# Mutating a nanobody against a copper chaperone

The target is a copper chaperone from Actinomycetes, and the binder is a nanobody. Residues are numbered sequentially along each chain.

Target: MSETRLYTVTGMTCGHCEAAVRSELTEVVGIESVSVSAESGALTVDIAEGVDLADQTIYNAVDEAGYSAERVR

Starting nanobody, the first reference: EVQLVESGGGLVQPGGSLRLSCAASGRTDSILAMGWFRQAPGKGRELVASIRLRSGRTYYPDSVEGRFTISRDNAKRMVYLQMNSLRAEDTAVYYCAANVLISYSRPTVYWGQGTQVTVSS

Here is the predicted structure of the unmutated complex.
Amino acid sequence: MSETRLYTVTGMTCGHCEAAVRSELTEVVGIESVSVSAESGALTVDIAEGVDLADQTIYNAVDEAGYSAERVR
Amino acid sequence: EVQLVESGGGLVQPGGSLRLSCAASGRTDSILAMGWFRQAPGKGRELVASIRLRSGRTYYPDSVEGRFTISRDNAKRMVYLQMNSLRAEDTAVYYCAANVLISYSRPTVYWGQGTQVTVSS
Repeated sequence: MSETRLYTVTGMTCGHCEAAVRSELTEVVGIESVSVSAESGALTVDIAEGVDLADQTIYNAVDEAGYSAERVR
Repeated sequence: EVQLVESGGGLVQPGGSLRLSCAASGRTDSILAMGWFRQAPGKGRELVASIRLRSGRTYYPDSVEGRFTISRDNAKRMVYLQMNSLRAEDTAVYYCAANVLISYSRPTVYWGQGTQVTVSS
């Protein structure tokens, strides 16, 4: 049973913001799916089954892309 | 396809050191990042180190920062975990893992078979 998490991303102000966030998150070992919308600010991440991945890991990746994330659920 | 094989686990006293190795084979040019996870009985797989293969950037959680170091040898397709100042709570099966981007925004996570590390006095 994989885990799906929802985050809100703030600071996305250019047309290429989604690609930057997606690129950083696909390099986080243990993530199996990334869906991001600059229009809504929504970020959905699927975590591999059995993996205990801290939210801080996702926050750091989004920060590296130039933005900020906060977990919704 | 990517195959990962770990080695280097064993029994060590508290305060000791071990070096784990992970050999990657197959379509290794598609690997974006590699890392080490550990799993104690009854727990999930906890990330303890990762490295992004193009940039060389590393990440460690607070529980191991300053004690564990991940490194790579791209020519040999190897990733290593140097574990120093080992504690009883570091006892676990250690797994090598890799994120491989096969399709847009949906990486595949590959896992090794695991190597046991036991820290016991």

All structures and binding outcomes here are computed, by scoring interfaces that a model generated; nothing has been measured.

## 1. Positions 32, 50 and 98

Problem: Three mutations enter together: L to Y at position 32 in CDR1, S to D at position 50 in CDR2 and A to L at position 98 in CDR3. How does the combination compare with the reference?

Solution: It is less likely to bind, by the model, so the starting design remains the reference. Y32 still rests against target T26 and E27, as L32 does. D50 sits lightly by target V28 and V29, and L98 loses A98's slight touch on V29. Elsewhere, the nanobody's R52 loses its salt bridge with target E27, and S105 loses its contacts with R22 and V34. A charged D50 beside valines may be a poor match, but the round cannot separate the three mutations.

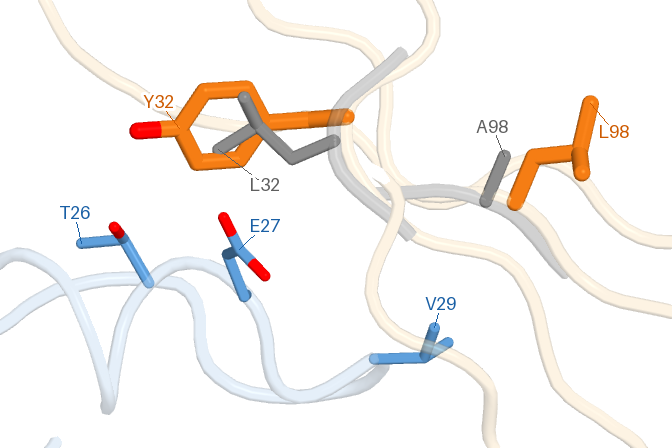
Close-up of L32Y and A98L near target T26, E27 and V29, with the old side chains gray, the new ones orange and the target's residues blue. Throughout, dashed lines are the polar contacts of just the one model drawn; some don't hold up in repeat predictions, and the text doesn't count them.

## 2. Position 35

Problem: The mutation is G to T at position 35, in CDR1. What does it do to predicted binding?

Solution: The mutant ranks higher and becomes the new reference. G35 only grazes target V29, while T35 makes firm contact with it. The likely reason is size: threonine has a side chain to place against the valine, and glycine has none. Y59 of the nanobody also gains contacts with target Q56 and T57. Some contacts go the other way, as L32 loses T26, A33 loses E27 and N99 loses a hydrogen bond to the backbone of V28.

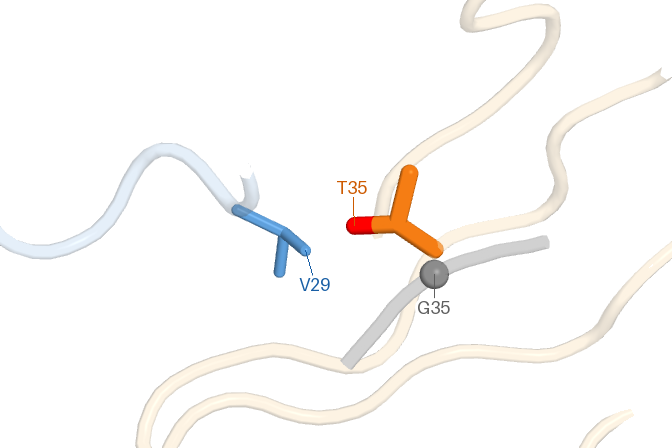
Close-up of G35T beside target V29.

## 3. Position 57, R to K

Problem: In CDR2, R becomes K at position 57. Is one positive residue as good as another here?

Solution: Not according to the prediction: the mutant ranks lower, and the reference stays. R57 forms salt bridges with target E24 and E64 and also lies against E64. K57 keeps only the salt bridge with E64. Charge is conserved, so the inferred cost is the lost reach to a second acidic partner.

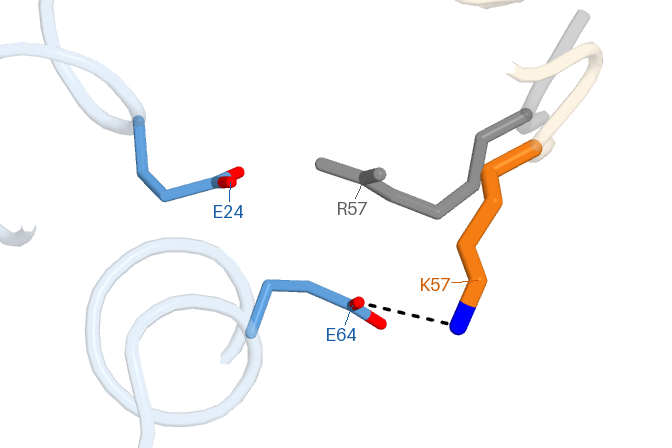
Close-up of R57K with target E24 and E64.

## 4. Position 33, A to N

Problem: At position 33, in CDR1, A becomes N. How does the polar side chain fare?

Solution: It is predicted to be harmful, and the reference is unchanged. A33 lightly touches target E27 and V29. N33 makes a hydrogen bond to the backbone of E27, and the nanobody's W111 gains contact with V29. Meanwhile R106 exchanges its salt bridge with target E32 for a hydrogen bond to that residue's backbone. This tally does not clearly explain the loss; perhaps the spot suits a side chain as small as alanine's.

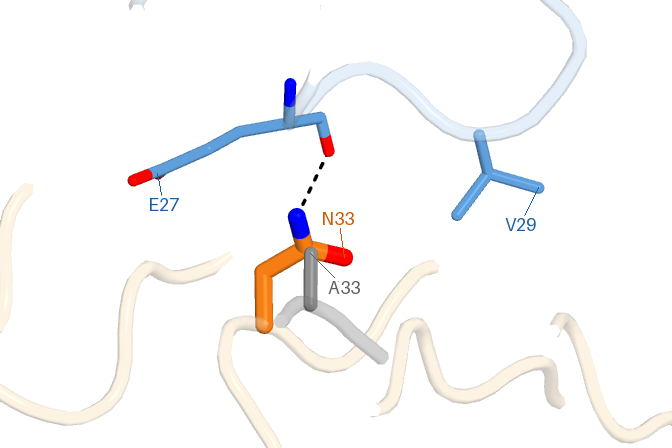
Close-up of A33N with target E27 and V29.

## 5. Position 59, Y to K

Problem: Y to K at position 59, in CDR2, replaces an aromatic ring with a flexible, positively charged chain. What follows?

Solution: The mutant ranks far lower, and the reference holds. Y59 lies against target Q56, T57 and N60, and hydrogen-bonds to both the side chain and the backbone of T57. With K59, the model cannot place the nanobody reliably, so no replacement contacts can be read. An unwelcome positive charge is one possible reason, though the contacts cannot confirm it.

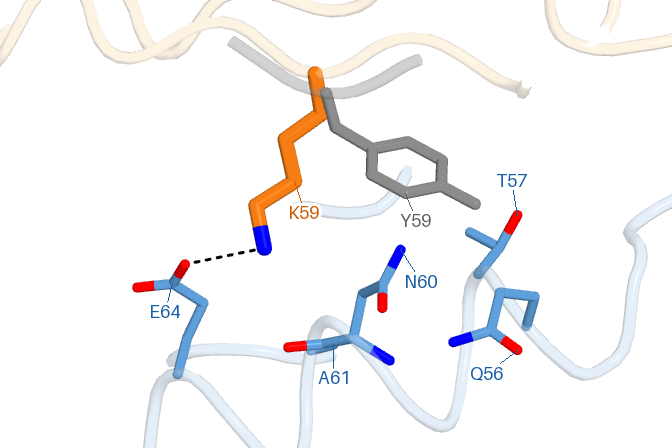
Close-up of Y59K with target Q56, T57, N60, A61 and E64.

## 6. Positions 35, 99 and 106

Problem: Three mutations are combined: T to Y at position 35 in CDR1, N to L at position 99 and R to K at position 106, both in CDR3. Does the set bind better or worse?

Solution: Much worse, by the model, and the reference stays. In the reference, T35 meets target V29, R106 pairs with E32, and N99 touches V29 while hydrogen-bonding to the backbone of T26 and E27. The triple mutant has no dependable predicted placement. Leucine's side chain cannot make N99's hydrogen bonds, which may contribute, but the blame cannot be divided among the three.

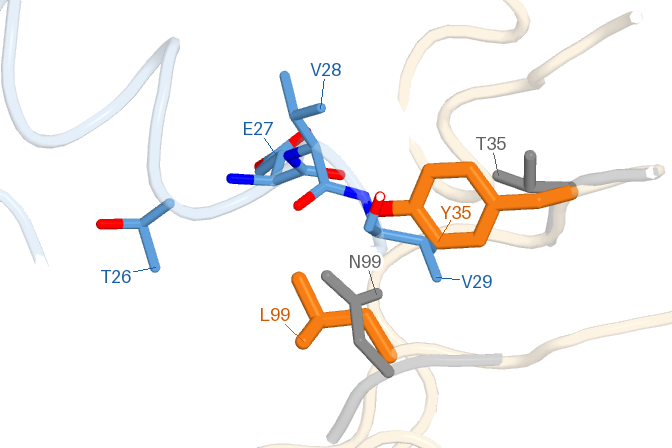
Close-up of N99L and T35Y, laid onto the earlier design's pose, with target T26, E27, V28 and V29.

## 7. Position 33, A to M

Problem: Position 33 is mutated again, now from A to M. Does a longer, hydrophobic side chain help?

Solution: It is predicted to bind far more weakly, so A33 remains in the reference. The light contacts of A33 with target E27 and V29 give way to an interface the model cannot settle. N33 also ranks lower, so the inference is that bulk beyond alanine is poorly accommodated, whether polar or hydrophobic.

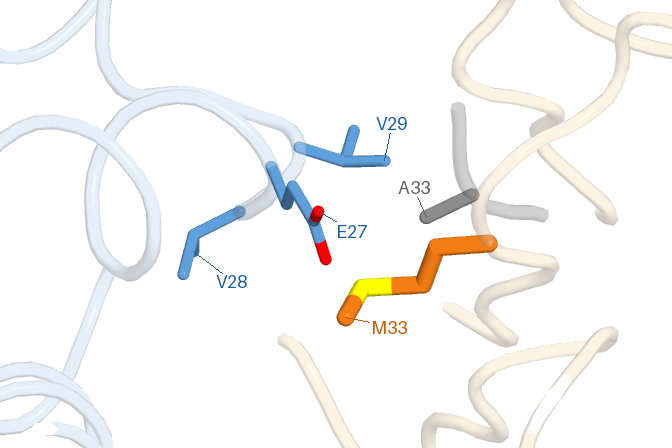
Close-up of A33M with target E27, V28 and V29.

## 8. Position 57, R to Y

Problem: Y replaces R at position 57. Can an aromatic ring do the work of a charged chain?

Solution: The model says no, by a large margin, and the reference is kept. Y57 still lies against target E64, but both salt bridges, to E24 and E64, are gone. The nanobody's D62 also loses a hydrogen bond from its backbone to target Q56. Tyrosine carries no positive charge to offer the two glutamates, which probably matters most.

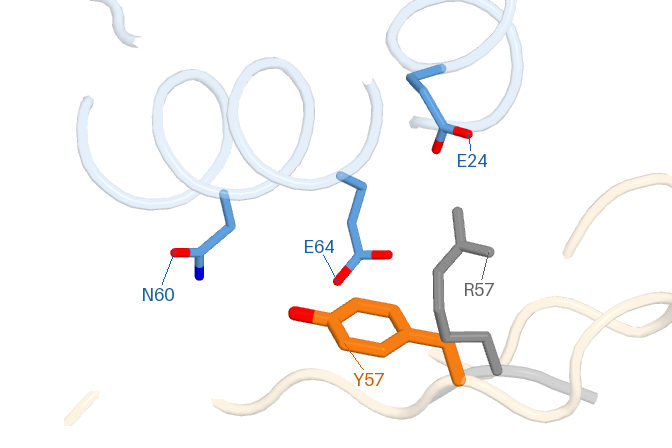
Close-up of R57Y with target E24, N60 and E64.

## 9. Positions 35, 52 and 99

Problem: This round joins T to S at position 35 in CDR1, R to S at position 52 in CDR2 and N to R at position 99 in CDR3. How does the trio rank?

Solution: Far lower than the reference, which does not change. R52 normally forms salt bridges with target E24 and E27 and hydrogen-bonds to the backbone of E24, while T35 and N99 both contact V29. No trustworthy placement emerges for the triple mutant. Serine is short and uncharged, so it cannot replace arginine's salt bridges, but the other two mutations may share the damage.

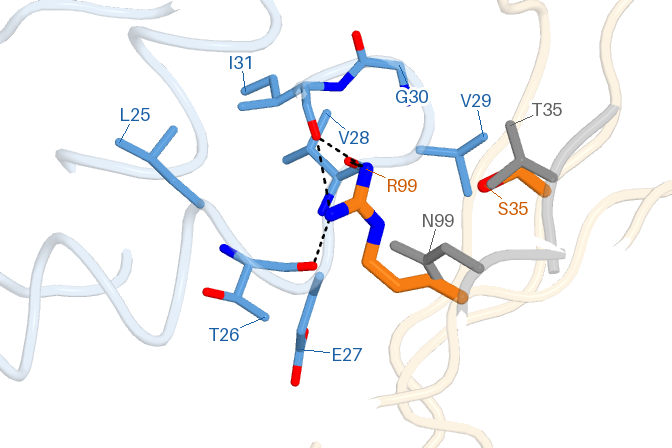
Close-up of N99R and T35S with target L25, T26, E27, V28, V29, G30 and I31.

## 10. Position 57, R to N

Problem: At position 57, R becomes N, which is polar but neutral. Is that enough?

Solution: It is less likely to bind, by the model, and R57 stays. N57 makes a hydrogen bond to target E64 but has no contact with E24. A neutral side chain cannot form a salt bridge, so the weaker ranking fits a loss of charge pairing.

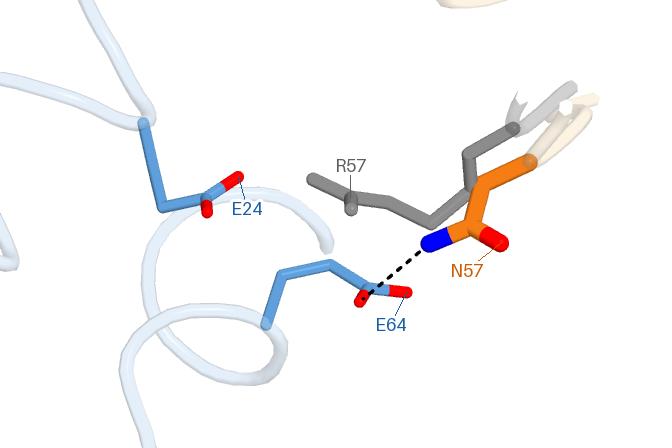
Close-up of R57N with target E24 and E64.

## 11. Position 35, T to D

Problem: The mutation is T to D at position 35. What does a negative charge do here?

Solution: It is predicted to be strongly harmful, and T35 is retained. Yet D35 still touches target V29 and adds a hydrogen bond to its backbone. Other gains include A33 against E27 and R54 hydrogen-bonding to S23. Against these, R57 loses its salt bridge with E24, and Y59 loses its hydrogen bond to the backbone of T57. The contacts do not account for so large a drop; a charge held against a hydrophobic valine is a plausible cost.

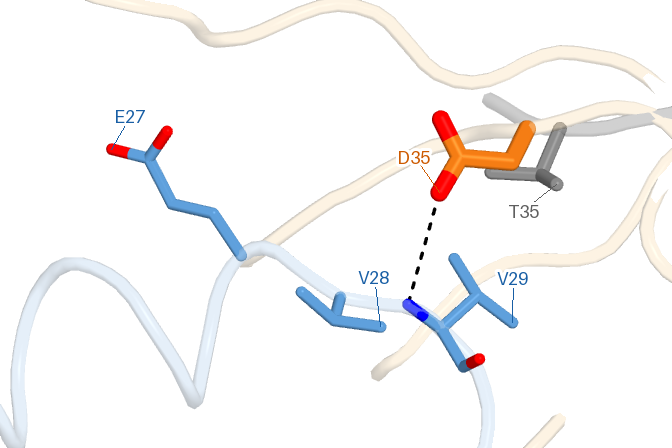
Close-up of T35D with target E27, V28 and V29.

## 12. Position 59, Y to D

Problem: Position 59 returns, this time with Y to D. How does an acidic residue compare?

Solution: It is predicted to be harmless, ranking about level with the reference, which is not replaced. D59 gives up the tyrosine's contacts with target Q56 and T57 and hydrogen-bonds to N60 instead. The nanobody's L47 also gains a backbone hydrogen bond with target D52. These gains may offset the losses, and they suggest that the aromatic ring is not essential here.

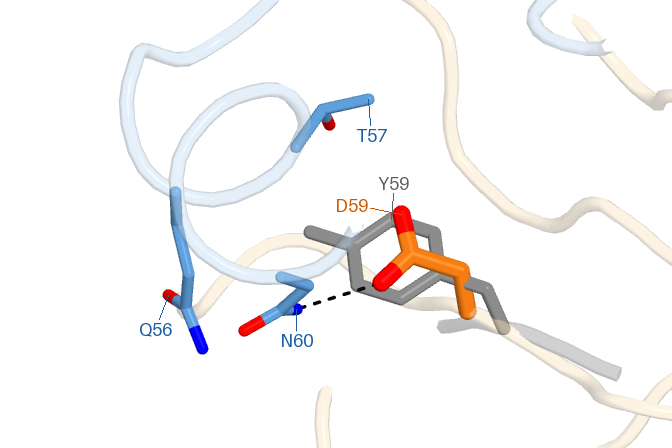
Close-up of Y59D with target Q56, T57 and N60.

## 13. Position 99, N to D

Problem: N to D at position 99, in CDR3, barely alters size but adds a negative charge. Does that matter?

Solution: A great deal, by the model: the mutant ranks far lower, and N99 stays in the reference. N99 hydrogen-bonds to the backbone of target T26 and E27 and rests on V29. With D99, the predicted placement is no longer reliable. Since the two side chains are so alike in size, the added charge, close to acidic E27, is the likely culprit.

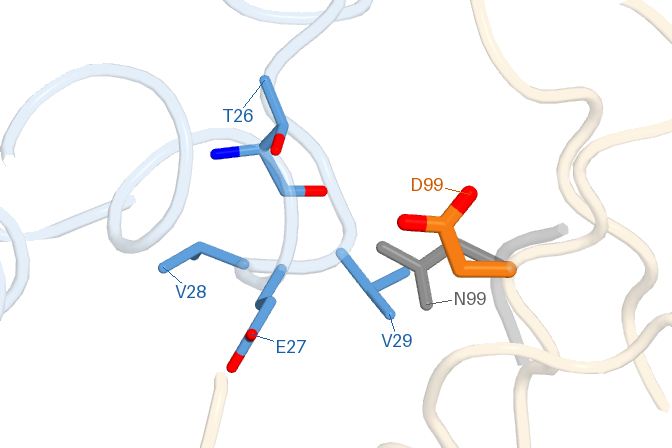
Close-up of N99D with target T26, E27, V28 and V29.

## 14. Position 52, R to L

Problem: R becomes L at position 52, in CDR2. Can a hydrophobic side chain stand in?

Solution: It is predicted to bind far more weakly, and the reference keeps R52. That arginine has salt bridges with target E24 and E27 and a hydrogen bond to the backbone of E24. Leucine's side chain can form neither kind of bond, which plausibly explains why the model finds no convincing placement.

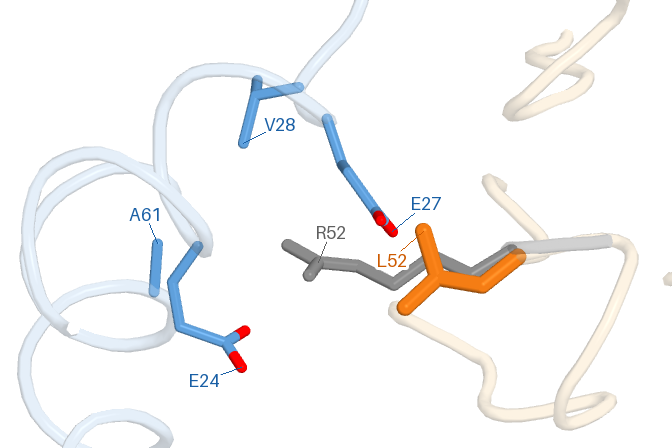
Close-up of R52L, laid onto the earlier design's pose, with target E24, E27, V28 and A61.

## 15. Position 57, R to H

Problem: H replaces R at position 57. Does histidine serve as a substitute?

Solution: The mutant ranks lower, leaving the reference as it is. H57 hydrogen-bonds to target E64, but the salt bridges with E24 and E64 disappear. Histidine is mostly uncharged at neutral pH, so it probably makes a weaker partner for two glutamates.

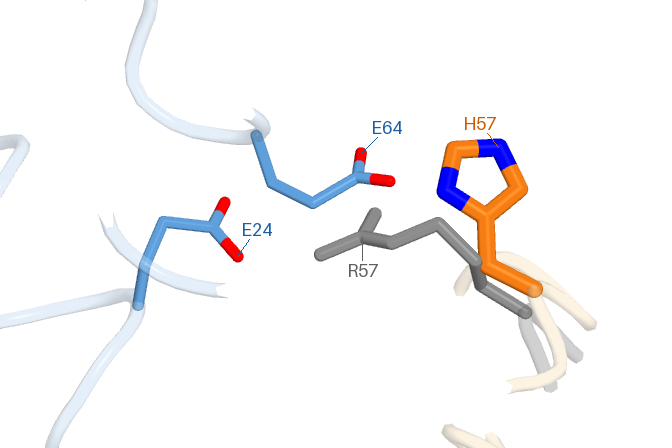
Close-up of R57H with target E24 and E64.

## 16. Positions 59, 98 and 101

Problem: Y to D at position 59 in CDR2 is joined by A to L at position 98 and L to F at position 101, both in CDR3. What is the net effect?

Solution: The set is less likely to bind, by the model, and is not adopted. D59 again hydrogen-bonds to target N60. L98 loses A98's light touch on V29, and position 101 has no steady contact before or after. The nanobody's R57 loses its salt bridge with E24, and D62 loses its hydrogen bonds to Q56. Y59D alone is harmless, so the deficit probably comes from the other two mutations or from the combination.

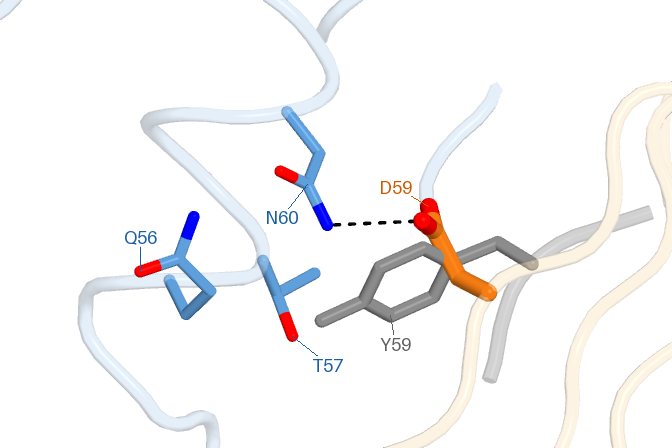
Close-up of Y59D with target Q56, T57 and N60.

## 17. Position 107

Problem: P becomes L at position 107, in CDR3. How does the loop respond?

Solution: The mutant is predicted to bind more tightly and becomes the reference. P107 touches only target T26, whereas L107 reaches T26, I31 and E32 and adds a backbone hydrogen bond with E32. Leucine's larger hydrophobic side chain, on a backbone freer to hydrogen-bond than proline's, may explain the gain. S105 also recovers its backbone bond with V34, though Y59 loses some contact with Q56 and T57.

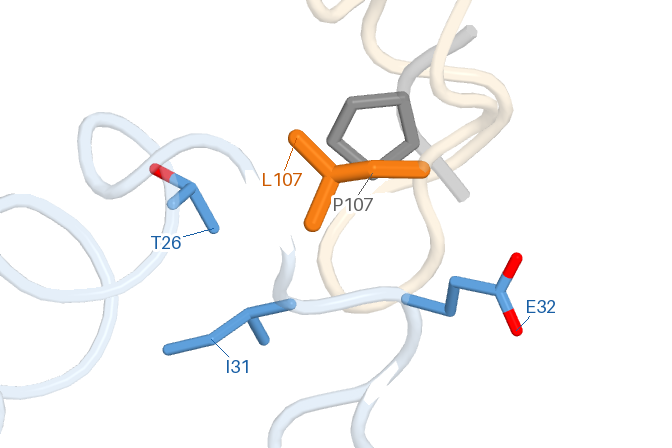
Close-up of P107L with target T26, I31 and E32.

## 18. Positions 57, 99 and 109

Problem: Three mutations arrive together: R to N at position 57 in CDR2, and N to M at position 99 and V to N at position 109 in CDR3. Where does the set rank?

Solution: Far below the reference, which stays. In the reference, R57 pairs with target E24 and E64, N99 hydrogen-bonds to the backbone of T26, and V109 rests on G30. The mutant has no dependable placement. Losing R57's charge is harmful on its own, so it may contribute, but the shares of the other two remain unknown.

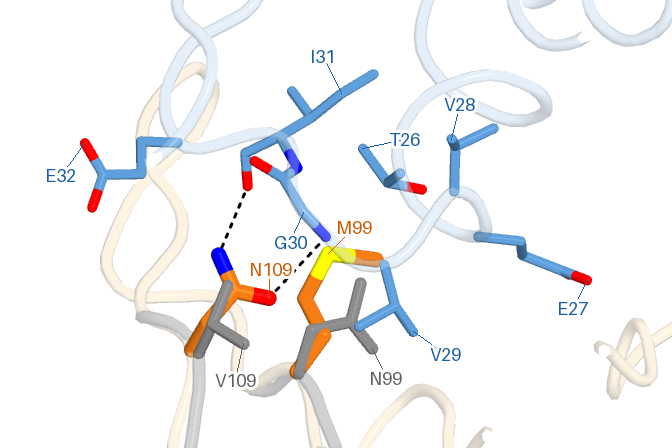
Close-up of N99M and V109N with target T26, E27, V28, V29, G30, I31 and E32.

## 19. Positions 52, 104 and 108

Problem: The round combines R to K at position 52 in CDR2 with Y to D at position 104 and T to H at position 108, both in CDR3. Does the set improve on the reference?

Solution: It ranks higher and becomes the reference. K52 keeps the salt bridges with target E24 and E27 but drops the hydrogen bond to the backbone of E24. D104 grazes R22 and T26 just as Y104 does, and position 108 has no steady contact either way. The contacts do not explain the gain. An acidic D104 near basic R22 is one possibility, but no single mutation can be credited.

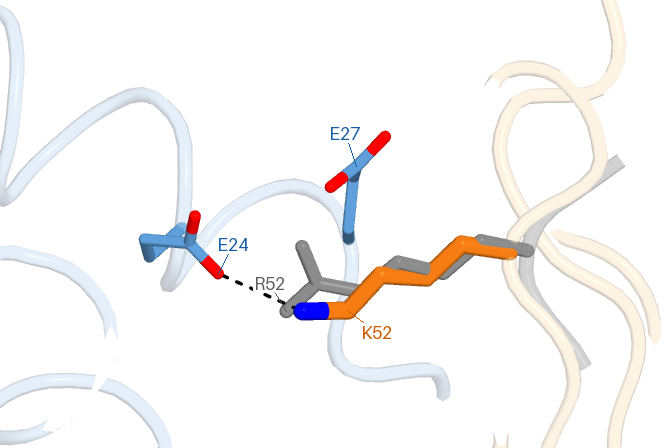
Close-up of R52K with target E24 and E27.

## The final design

The last reference is the best design overall, and the model ranks it far above the start. It carries G35T, R52K, Y104D, P107L and T108H.

Final nanobody: EVQLVESGGGLVQPGGSLRLSCAASGRTDSILAMTWFRQAPGKGRELVASIKLRSGRTYYPDSVEGRFTISRDNAKRMVYLQMNSLRAEDTAVYYCAANVLISDSRLHVYWGQGTQVTVSS

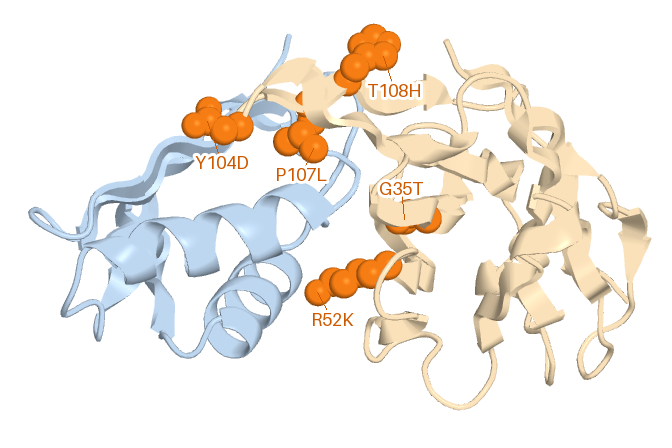
The whole final complex, with the target pale blue, the nanobody pale orange and the side chains that differ from the start shown as orange spheres.

## What this target wants from a binder

The predictions favor positive charge facing the target's acidic residues. Position 57 wants arginine, which pairs with E24 and E64; K, H, N and Y all rank lower. Position 52 wants a long, positive side chain for E24 and E27: leucine fails there, while lysine appears in a successful combination.

Around target V29, fit matters. Position 35 favors threonine over glycine and disfavors aspartate, while tyrosine and serine fail only in combinations. Position 33 favors small alanine over N or M. At position 99, asparagine hydrogen-bonds to the target's backbone and should stay: D fails alone, and L, R and M fail in company. Position 107 favors leucine, against T26, I31 and E32.

Position 59 is more forgiving, accepting Y or D but not K. F37, L47 and W111 supply hydrophobic contacts with V29, V51 and L53, but no round tests them. The things to avoid are a negative charge at position 35 or 99, bulk at position 33, and the loss of positive charge at position 52 or 57.